# Antibody recognition of a DUF3892 domain

The target is a DUF3892 domain-containing protein from Clostridiaceae, and the sequence used may be a single domain of it. The site spans strands and loops rich in acidic residues, with a few hydrophobic side chains among them. The binder is an antibody Fv with a heavy chain (HC) and a light chain (LC).

Target sequence: MSENSTRTIVGVIKDSNDEIEAYKLDSGEILEKEQAISLAKEGEISGVQVSTSRKGEKYLRSYPDGTKKNNLDNLPEIE

Starting design: VH: EVQLVESGGGLVQPGGSLRLSCAASGFTFSKYTIHWVRQAPGKGLEWVAAINLKKGTTYYADSVKGRFTISADTSKNTAYLQMNSLRAEDTAVYYCSRRFRIRSLDVWGQGTLVTVSS VL: DIQMTQSPSSLSASVGDRVTITCRASQDIYNLLAWYQQKPGKAPKLLIYSASTLHSGVPSRFSGSRSGTDFTLTISSLQPEDFATYYCQQGLTRLYTFGQGTKVEIK

Here is the predicted structure of the unmutated complex.
């Protein structure tokens, strides 16, 4: 079994509307949403996929895990 | 044009009270967090308080907690800072500012001077 | 409480010089740091957020970087309009903290 060296999202920063504006990686790095999308497109972030909204905006969502909701919203917010 | 305009500063005696206003225009006020930051004469910037206008959540610096109350009236696009039990060390120019990306502050008003003096 | 220590407190430099201002956090704040410029009698102006991201309309001679808990604001070629006081601000918590400021004077 080989260990995946890709990064994992472990936290979020939310804007004033409670929407995610940045992600904290397990490395401690804080990425703006656009930076996180770029890394996810390159396969550098495990457990997520890049999706496109009806408005054409790129965003991150977790892989399906048996729930109907995007589990990224449940990550701890940086205090 | 995005603007914040402070008003209500003035001269007040120690132990007195003042209410500052921060009038917003040019953006959807109720979707933002408003901050108060002060600067004593000849000194640096000191963060004072914030209100998330959508959630109503408030935050205060320890130096003002229990004495200052931040609030807002979204129908008037105005935030307020009620300052009670004022002390000489509260003398400062008070700025209101708007939260921007990644907990930064992009829009600032011109400031209003509060002088607390015997 | 998170303390932000700036150095130097003041400096003098000539037009065209490379100027470097340092801000040290008392604990890890990741890249949650902003830089502001303030001219006398004026409100602060956002220069950089997220440690290194240049705010819209800010000249490209300004840049920011991070090494651990040490953050640097650099002006690559100082201009007459850059004399001001510069502040760093941590955003790790919702209780923001500013550095004490660095005054840049033009010789």
């Amino acid at each position: 079994m080989s260990e995946n060296s890709t990064r994992t999202i472990v936290g979020v920063i939310k804007d004033s509307n409670d929407e995610i504006e940045a992600y904290k990686l397990d490395s401690g790095e804080i990425l703006e949403k656009e930076q996180a999308i770029s890394l996810a497109k390159e396969g550098e972030i495990s457990g997520v996929q890049v999706s496109t909204s009806r408005k054409g905006e790129k965003y991150l969502r977790s892989y399906p895990d048996g729930t109907k909701k995007n589990n990224l919203d449940n990550l701890p917010e940086i205090e | 044009e995005v603007q914040l305009v402070e008003s209500g500063g003035g001269l007040v005696q120690p132990g007195g009270s003042l209410r500052l206003s921060c009038a917003a225009s040019g953006f959807t006020f109720s979707k933002y967090t408003i901050h108060w930051v002060r600067q004593a004469p000849g000194k640096g910037l000191e963060w004072v308080a914030a209100i998330n206008l959508k959630k109503g959540t408030t935050y205060y610096a320890d130096s003002v907690k229990g004495r200052f109350t931040i609030s807002a009236d979204t129908s008037k696009n105005t935030a307020y800072l009620q300052m009670n039990s004022l002390r000489a060390e509260d003398t400062a120019v008070y700025y209101c500012s708007r939260r921007f990306r990644i907990r930064s502050l992009d829009v600032w008003g011109q400031g209003t001077l509060v002088t607390v003096s015997s | 409480d998170i303390q932000m220590t700036q150095s130097p407190s003041s400096l003098s430099a000539s037009v065209g010089d490379r100027v470097t201002i340092t801000c040290r956090a008392s604990q890890d704040i990741y890249n949650l740091l902003a830089w502001y410029q303030q001219k006398p009698g004026k409100a602060p102006k956002l220069l950089i957020y997220s440690a290194s991201t240049l705010h819209s309309g800010v000249p490209s001679r300004f840049s920011g970087s991070r090494s651990g808990t040490d953050f640097t604001l650099t002006i690559s070629s100082l201009q007459p309009e850059d004399f001001a006081t510069y502040y760093c601000q941590q955003g790790l918590t919702r209780l923001y903290t500013f550095g004490q400021g660095t005054k840049v004077e033009i010789k």

Numbering is sequential along each chain. Binder residues carry HC or LC, and unprefixed residues belong to the target. All structures and effects on binding come from computation, not experiment. Each variant is made from the current lead, initially the starting design, and compared with it.

## The loop around Ser16 and the Ile30 patch

The first variant combines HC Tyr32 to Ser with HC Lys55 to Arg. The tyrosine only grazes Ser16, while the lysine forms a salt bridge with Asp18. The pair is superior by the score and becomes the current lead. HC Ser32 remains peripheral, but HC Arg55 rests against Asp18 and bridges to both it and Glu77, and HC Lys54 gains hydrogen bonds to Asn17. Arginine's broad charged group plausibly suits two carboxylates, although this comparison cannot divide the credit.

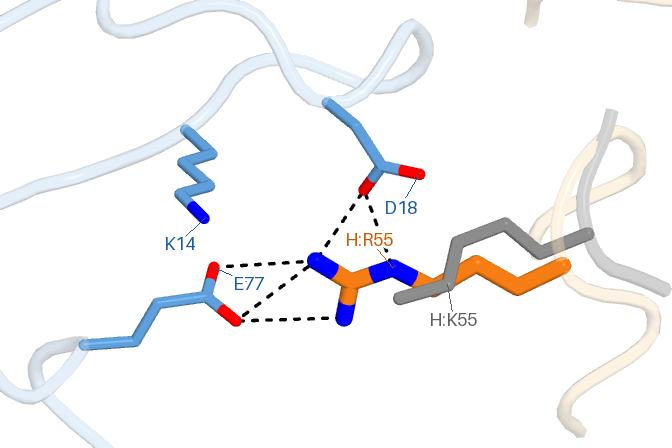
HC Lys55 to Arg beside Lys14, Asp18 and Glu77, with the old side chain gray, the new one orange and target residues blue. Here and below, any dashes link polar atoms that lie close in one sampled model; the text follows the consensus of the predictions, so the two can differ.

LC Tyr30 hydrogen-bonds to Lys24 and lies against Lys24, Gly28 and Ile30. Mutating LC Tyr30 to Pro is expected to reduce affinity, so tyrosine stays. Proline keeps only the Ile30 contact, and HC Arg101 loses a salt bridge to Glu32. The small ring probably covers too little of the patch and may also constrain the loop.

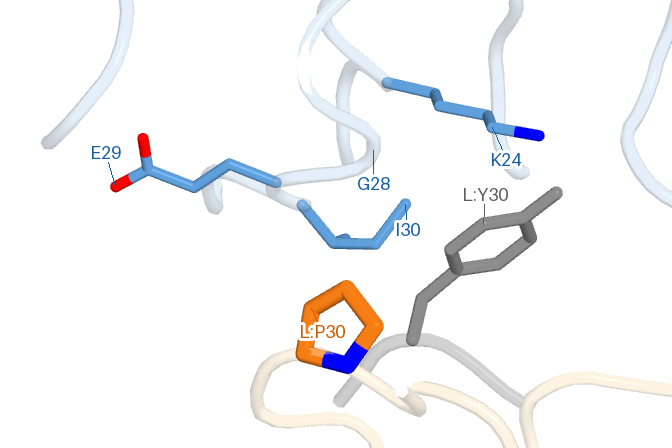
LC Tyr30 to Pro, with Lys24, Gly28 and Ile30.

The next variant pairs LC Tyr30 to Arg with HC Thr33 to Ala, where the threonine hydrogen-bonds to Ser16 through backbone and side chain. The score is essentially unchanged, and neither mutation is kept. LC Arg30 covers Gly28 and Ile30 and hydrogen-bonds to the Gly28 backbone. HC Ala33 hardly reaches Ser16, but the HC Lys31 backbone picks up a bond to it. These replacements may offset the losses.

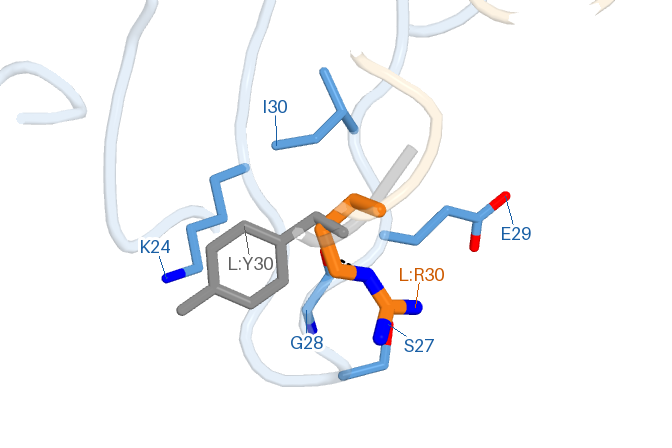
LC Tyr30 to Arg near Lys24, Gly28 and Ile30.

## The target's C-terminal tail and Glu21

LC Leu92 makes only glancing contact with Ile78 and Glu79. LC Leu92 to Trp is predicted to be harmless but offers no advantage, and is not adopted. The indole settles against Lys24 and Ile78, while LC Tyr30 loses its hold on Lys24. The larger ring appears to trade one contact for another.

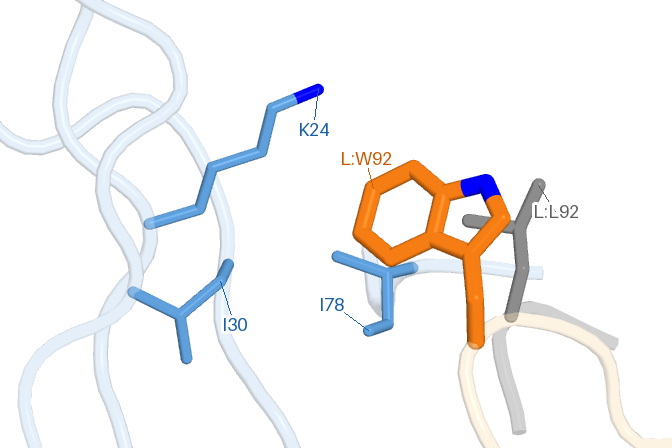
LC Leu92 to Trp, with Lys24, Ile30 and Ile78.

HC Arg99 forms a salt bridge with Glu21 and a hydrogen bond to the Lys14 backbone, and LC Thr93 rests on Glu79. Together, HC Arg99 to Gly and LC Thr93 to Ile are predicted to be very harmful, and both are dropped. The complex no longer has a reliable modelled arrangement. Removing the arginine's polar contacts is a likely cause, but the isoleucine could contribute.

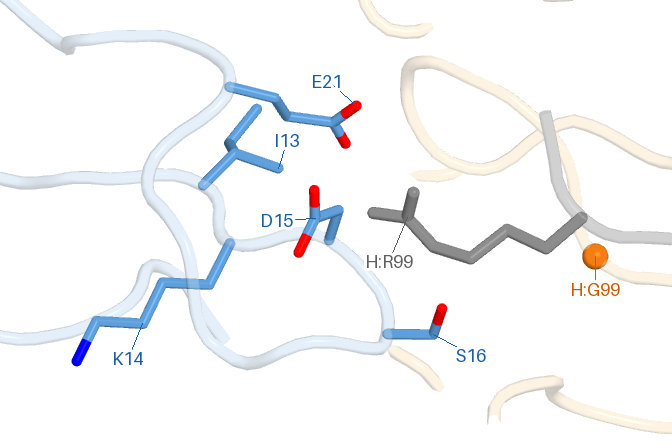
HC Arg99 to Gly, with Lys14, Ser16 and Glu21.

Another variant joins the reversion HC Ser32 to Tyr with LC Arg94 to Asn. The serine skims Ser16, and the arginine forms salt bridges with Glu77 and Glu79. The result is level with the current lead, which stays. LC Asn94 finds no stable partner, HC Tyr32 still only grazes Ser16, and HC Lys54 loses a hydrogen bond to Asn17. Either both mutations matter little or their effects cancel.

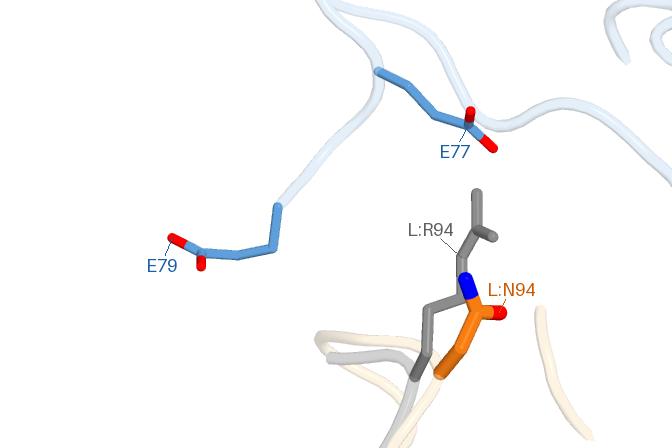
LC Arg94 to Asn beside Glu77 and Glu79.

HC Arg99 to Ser, made alone, alters the partner of Glu21 and the Lys14 backbone. This variant is far inferior by the score and is discarded. No dependable pose emerges, and here the loss belongs to a single position. Serine is polar, but presumably lacks the reach and charge to serve both partners.

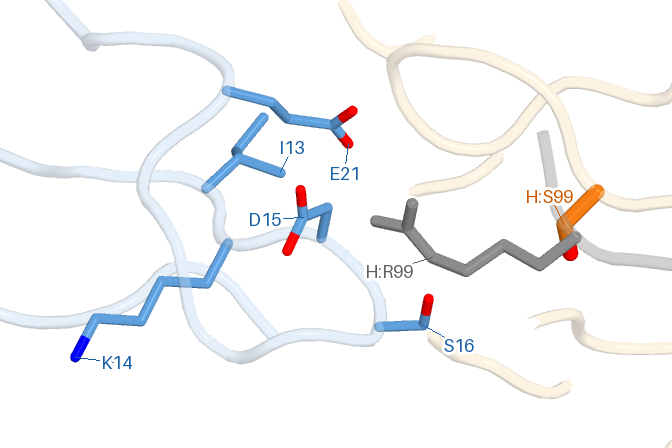
HC Arg99 to Ser, with Lys14, Ser16 and Glu21.

LC Arg94 to Asn is then tested by itself, again replacing the side chain that pairs with Glu77 and Glu79. It is expected to enhance affinity and joins the current lead. The asparagine makes no lasting target contact, so the contacts do not explain the gain. Since the same mutation only breaks even alongside HC Tyr32, serine appears preferable at HC position 32.

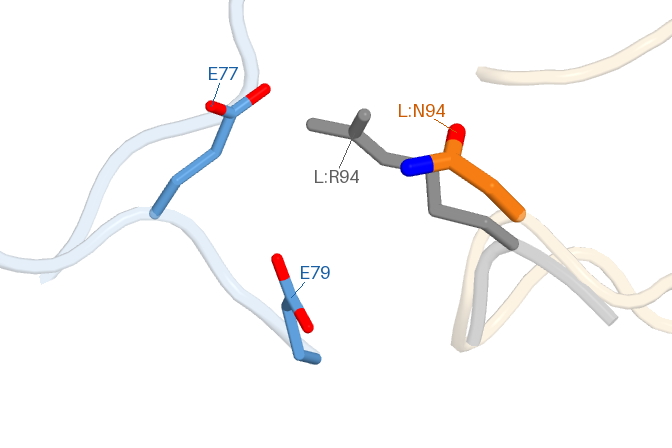
LC Arg94 to Asn, with Glu77 and Glu79.

## The surface around Ile13 and Glu32

HC Ile102 lies against Glu21 and Glu32 and bonds to Glu21 through its backbone, whereas LC Tyr96 has no consistent target contact. The combination of HC Ile102 to Leu and LC Tyr96 to Leu is predicted to be helpful, and both are carried forward. HC Leu102 keeps the earlier contacts and also reaches Ile13, while LC Leu96 remains out of contact. Branching farther from the backbone may improve the hydrophobic fit, though the two mutations are not separated here.

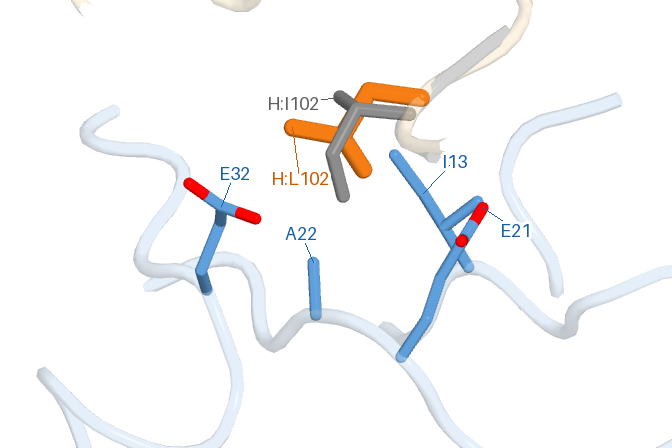
HC Ile102 to Leu among Ile13, Glu21 and Glu32.

HC Ser32 to Leu comes with LC Tyr49 to Trp. The serine brushes Ser16, and the tyrosine, a framework residue, leans on Glu32. By the score this variant is inferior, and it is set aside. The new residues make the same contacts as the old, leaving the decline unexplained. Added bulk at either position might disturb neighboring loops.

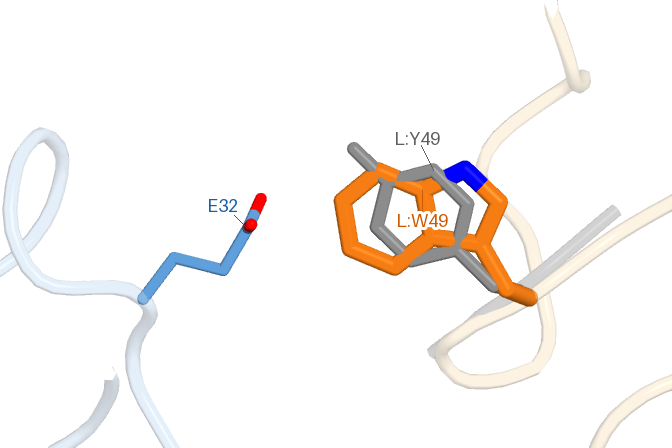
LC Tyr49 to Trp beside Glu32.

HC Leu102 to Ile reverts the residue that touches Ile13, Glu21 and Glu32, with LC Leu96 still in place. A large reduction in affinity is expected, so leucine stays. The model cannot place the binder with confidence. Because isoleucine was tolerated alongside LC Tyr96, the two positions seem coupled: the smaller light-chain residue may change how CDR-H3 is supported.

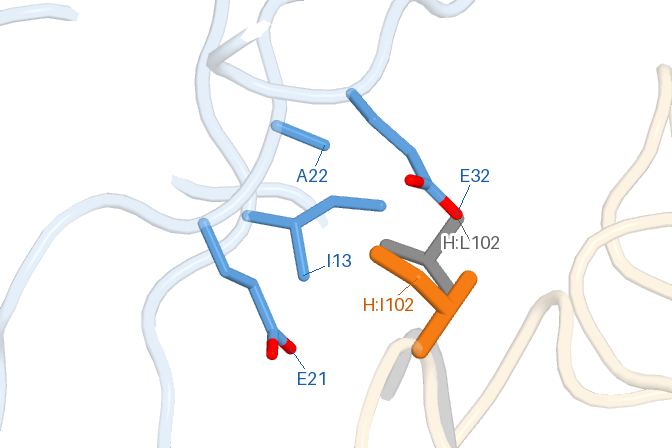
HC Leu102 to Ile, with Ile13, Glu21 and Glu32.

LC Leu32 sits on Ile13 and Ile30, while LC Leu92 lies at the fringe of Ile78 and Glu79. Combining LC Leu32 to Thr with LC Leu92 to Phe gives a far inferior score, and neither is retained. The binding pose becomes uncertain. The earlier tolerance of LC Trp92 casts suspicion on threonine, a short, polar replacement facing two isoleucines, but neither mutation is tested alone.

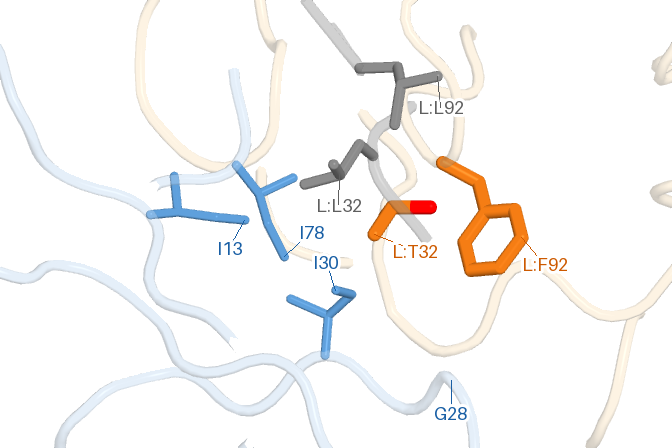
LC Leu32 to Thr and LC Leu92 to Phe, with Ile13, Ile30 and Ile78.

HC Leu102 to Lys puts a positive charge in place of the side chain resting on Ile13, Glu21 and Glu32. It is predicted to be severely harmful and is rejected. Again no convincing pose is found, despite the nearby glutamates. Taken with the isoleucine result, this suggests that nonpolar shape matters more here than opposite charge.

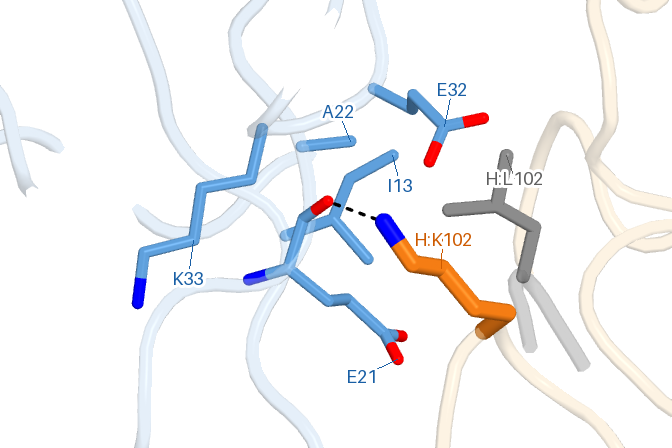
HC Leu102 to Lys near Ile13, Glu21 and Glu32.

LC Tyr49 to Asn removes the ring that lies against Glu32. No appreciable change in affinity is expected, and the current lead stands. The asparagine has no regular target contact, but LC Ser50 gains a hydrogen bond to Glu32 and LC Asn94 one to the Glu79 backbone, while a few contacts elsewhere fade. The ring seems dispensable, perhaps because its neighbor can engage Glu32.

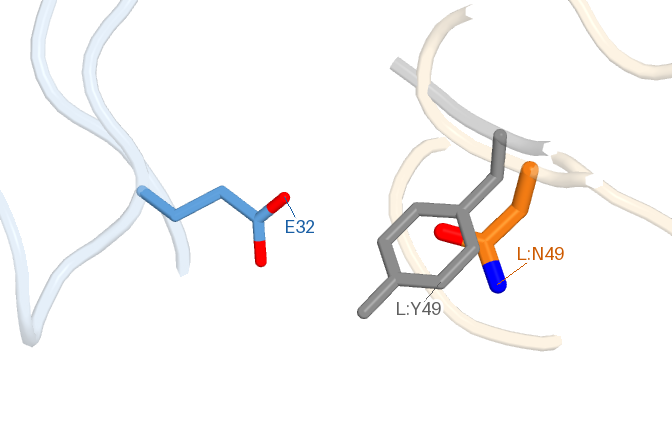
LC Tyr49 to Asn, with Glu32.

## Ser16 and the strands beside it

HC Thr33 to Tyr enlarges the residue that hydrogen-bonds to Ser16. The variant is much inferior by the score, and threonine is retained. Tyrosine presses against Ser16 without those bonds, and HC Leu102 loses its backbone bond to Glu21. Since alanine was tolerated in a paired variant, crowding is a likelier explanation than the missing threonine hydroxyl.

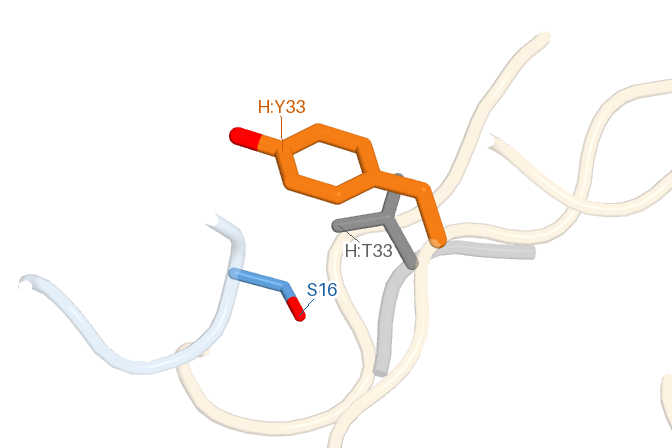
HC Thr33 to Tyr beside Ser16.

LC Ser50 has no persistent target contact in the current lead. LC Ser50 to Tyr is predicted to be helpful and is adopted. The tyrosine hydrogen-bonds to Gln35 and to the backbones of Ile30 and Glu32, and lies against Glu32 and Gln35. Its long, hydroxyl-tipped ring probably spans a gap that serine cannot. That seems to outweigh the losses, which include the salt bridge from HC Arg101 to Glu32 and the contact between HC Leu102 and Ile13.

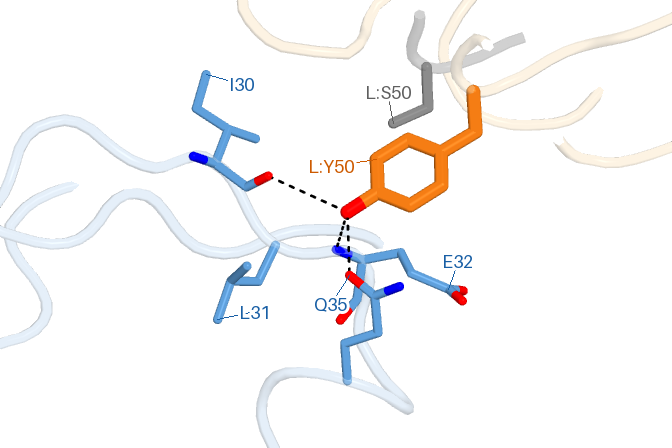
LC Ser50 to Tyr, with Ile30, Glu32 and Gln35.

HC Arg99 to Leu is paired with LC Asn94 to Gly. The arginine holds Glu21 and the Lys14 backbone, and the asparagine now shares a backbone-to-backbone hydrogen bond with Glu79. The pair is expected to reduce affinity sharply and is not kept. HC Leu99 only skims Ser16, LC Gly94 scarcely meets Glu79, and HC Thr33 loses its bonds to Ser16. Leucine cannot supply arginine's polar contacts, which fits the other results at this position, though glycine may share the blame.

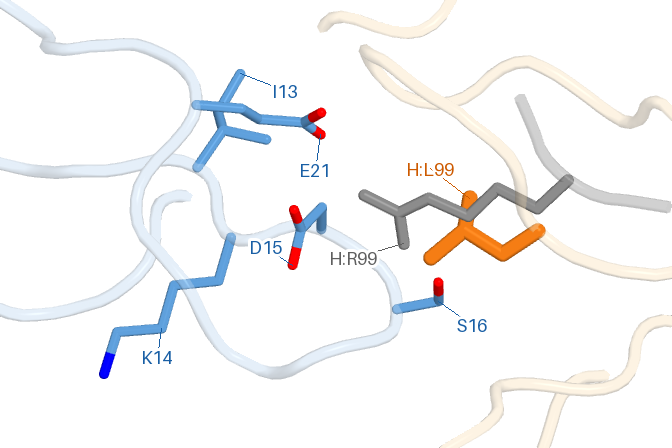
HC Arg99 to Leu, with Lys14, Ser16 and Glu21.

## What the target asks of a binder

The best design overall carries HC Ser32, HC Arg55, HC Leu102, LC Tyr50, LC Asn94 and LC Leu96. It is far superior to the start by the score, and its predicted interface is confident.

Final design: VH: EVQLVESGGGLVQPGGSLRLSCAASGFTFSKSTIHWVRQAPGKGLEWVAAINLKRGTTYYADSVKGRFTISADTSKNTAYLQMNSLRAEDTAVYYCSRRFRLRSLDVWGQGTLVTVSS VL: DIQMTQSPSSLSASVGDRVTITCRASQDIYNLLAWYQQKPGKAPKLLIYYASTLHSGVPSRFSGSRSGTDFTLTISSLQPEDFATYYCQQGLTNLLTFGQGTKVEIK

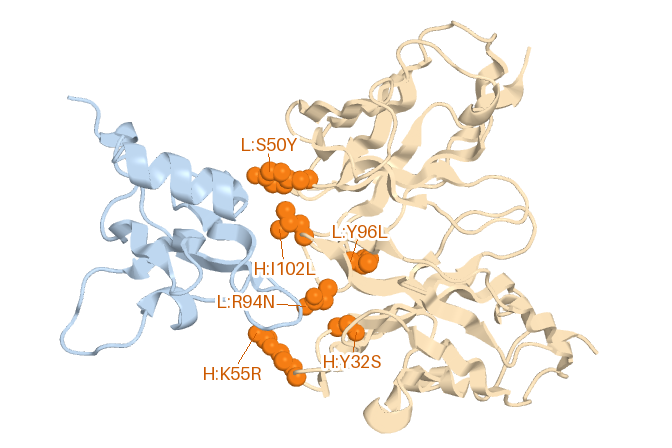
The whole final complex, with the target pale blue, the binder pale orange and side chains that differ from the start shown as orange spheres.

The predictions favor precisely placed positive charges. HC Arg99 is the clearest anchor, linking Glu21 to the Lys14 backbone, and every variant lacking it fares much worse. HC Arg55 serves Asp18 and Glu77 despite lying near the like charge of Lys14. Around them, HC Thr33 bonds to Ser16, HC Lys54 to Asn17 and HC Arg103 to the Ile78 backbone. Small residues are favored at HC positions 32 and 33.

On the strands, the predictions favor hydrophobic LC Leu32 over Ile13 and Ile30, a long or aromatic side chain at LC position 30, and LC Tyr50 reaching Glu32 and Gln35. HC position 102 prefers leucine against Glu21, at least when LC Leu96 is present.

They argue against proline at LC position 30, tyrosine at HC position 33, and isoleucine or lysine at HC position 102 in this background. Nor does every acidic residue call for a basic partner: facing Glu77 and Glu79, neutral LC Asn94 is predicted to do better than arginine.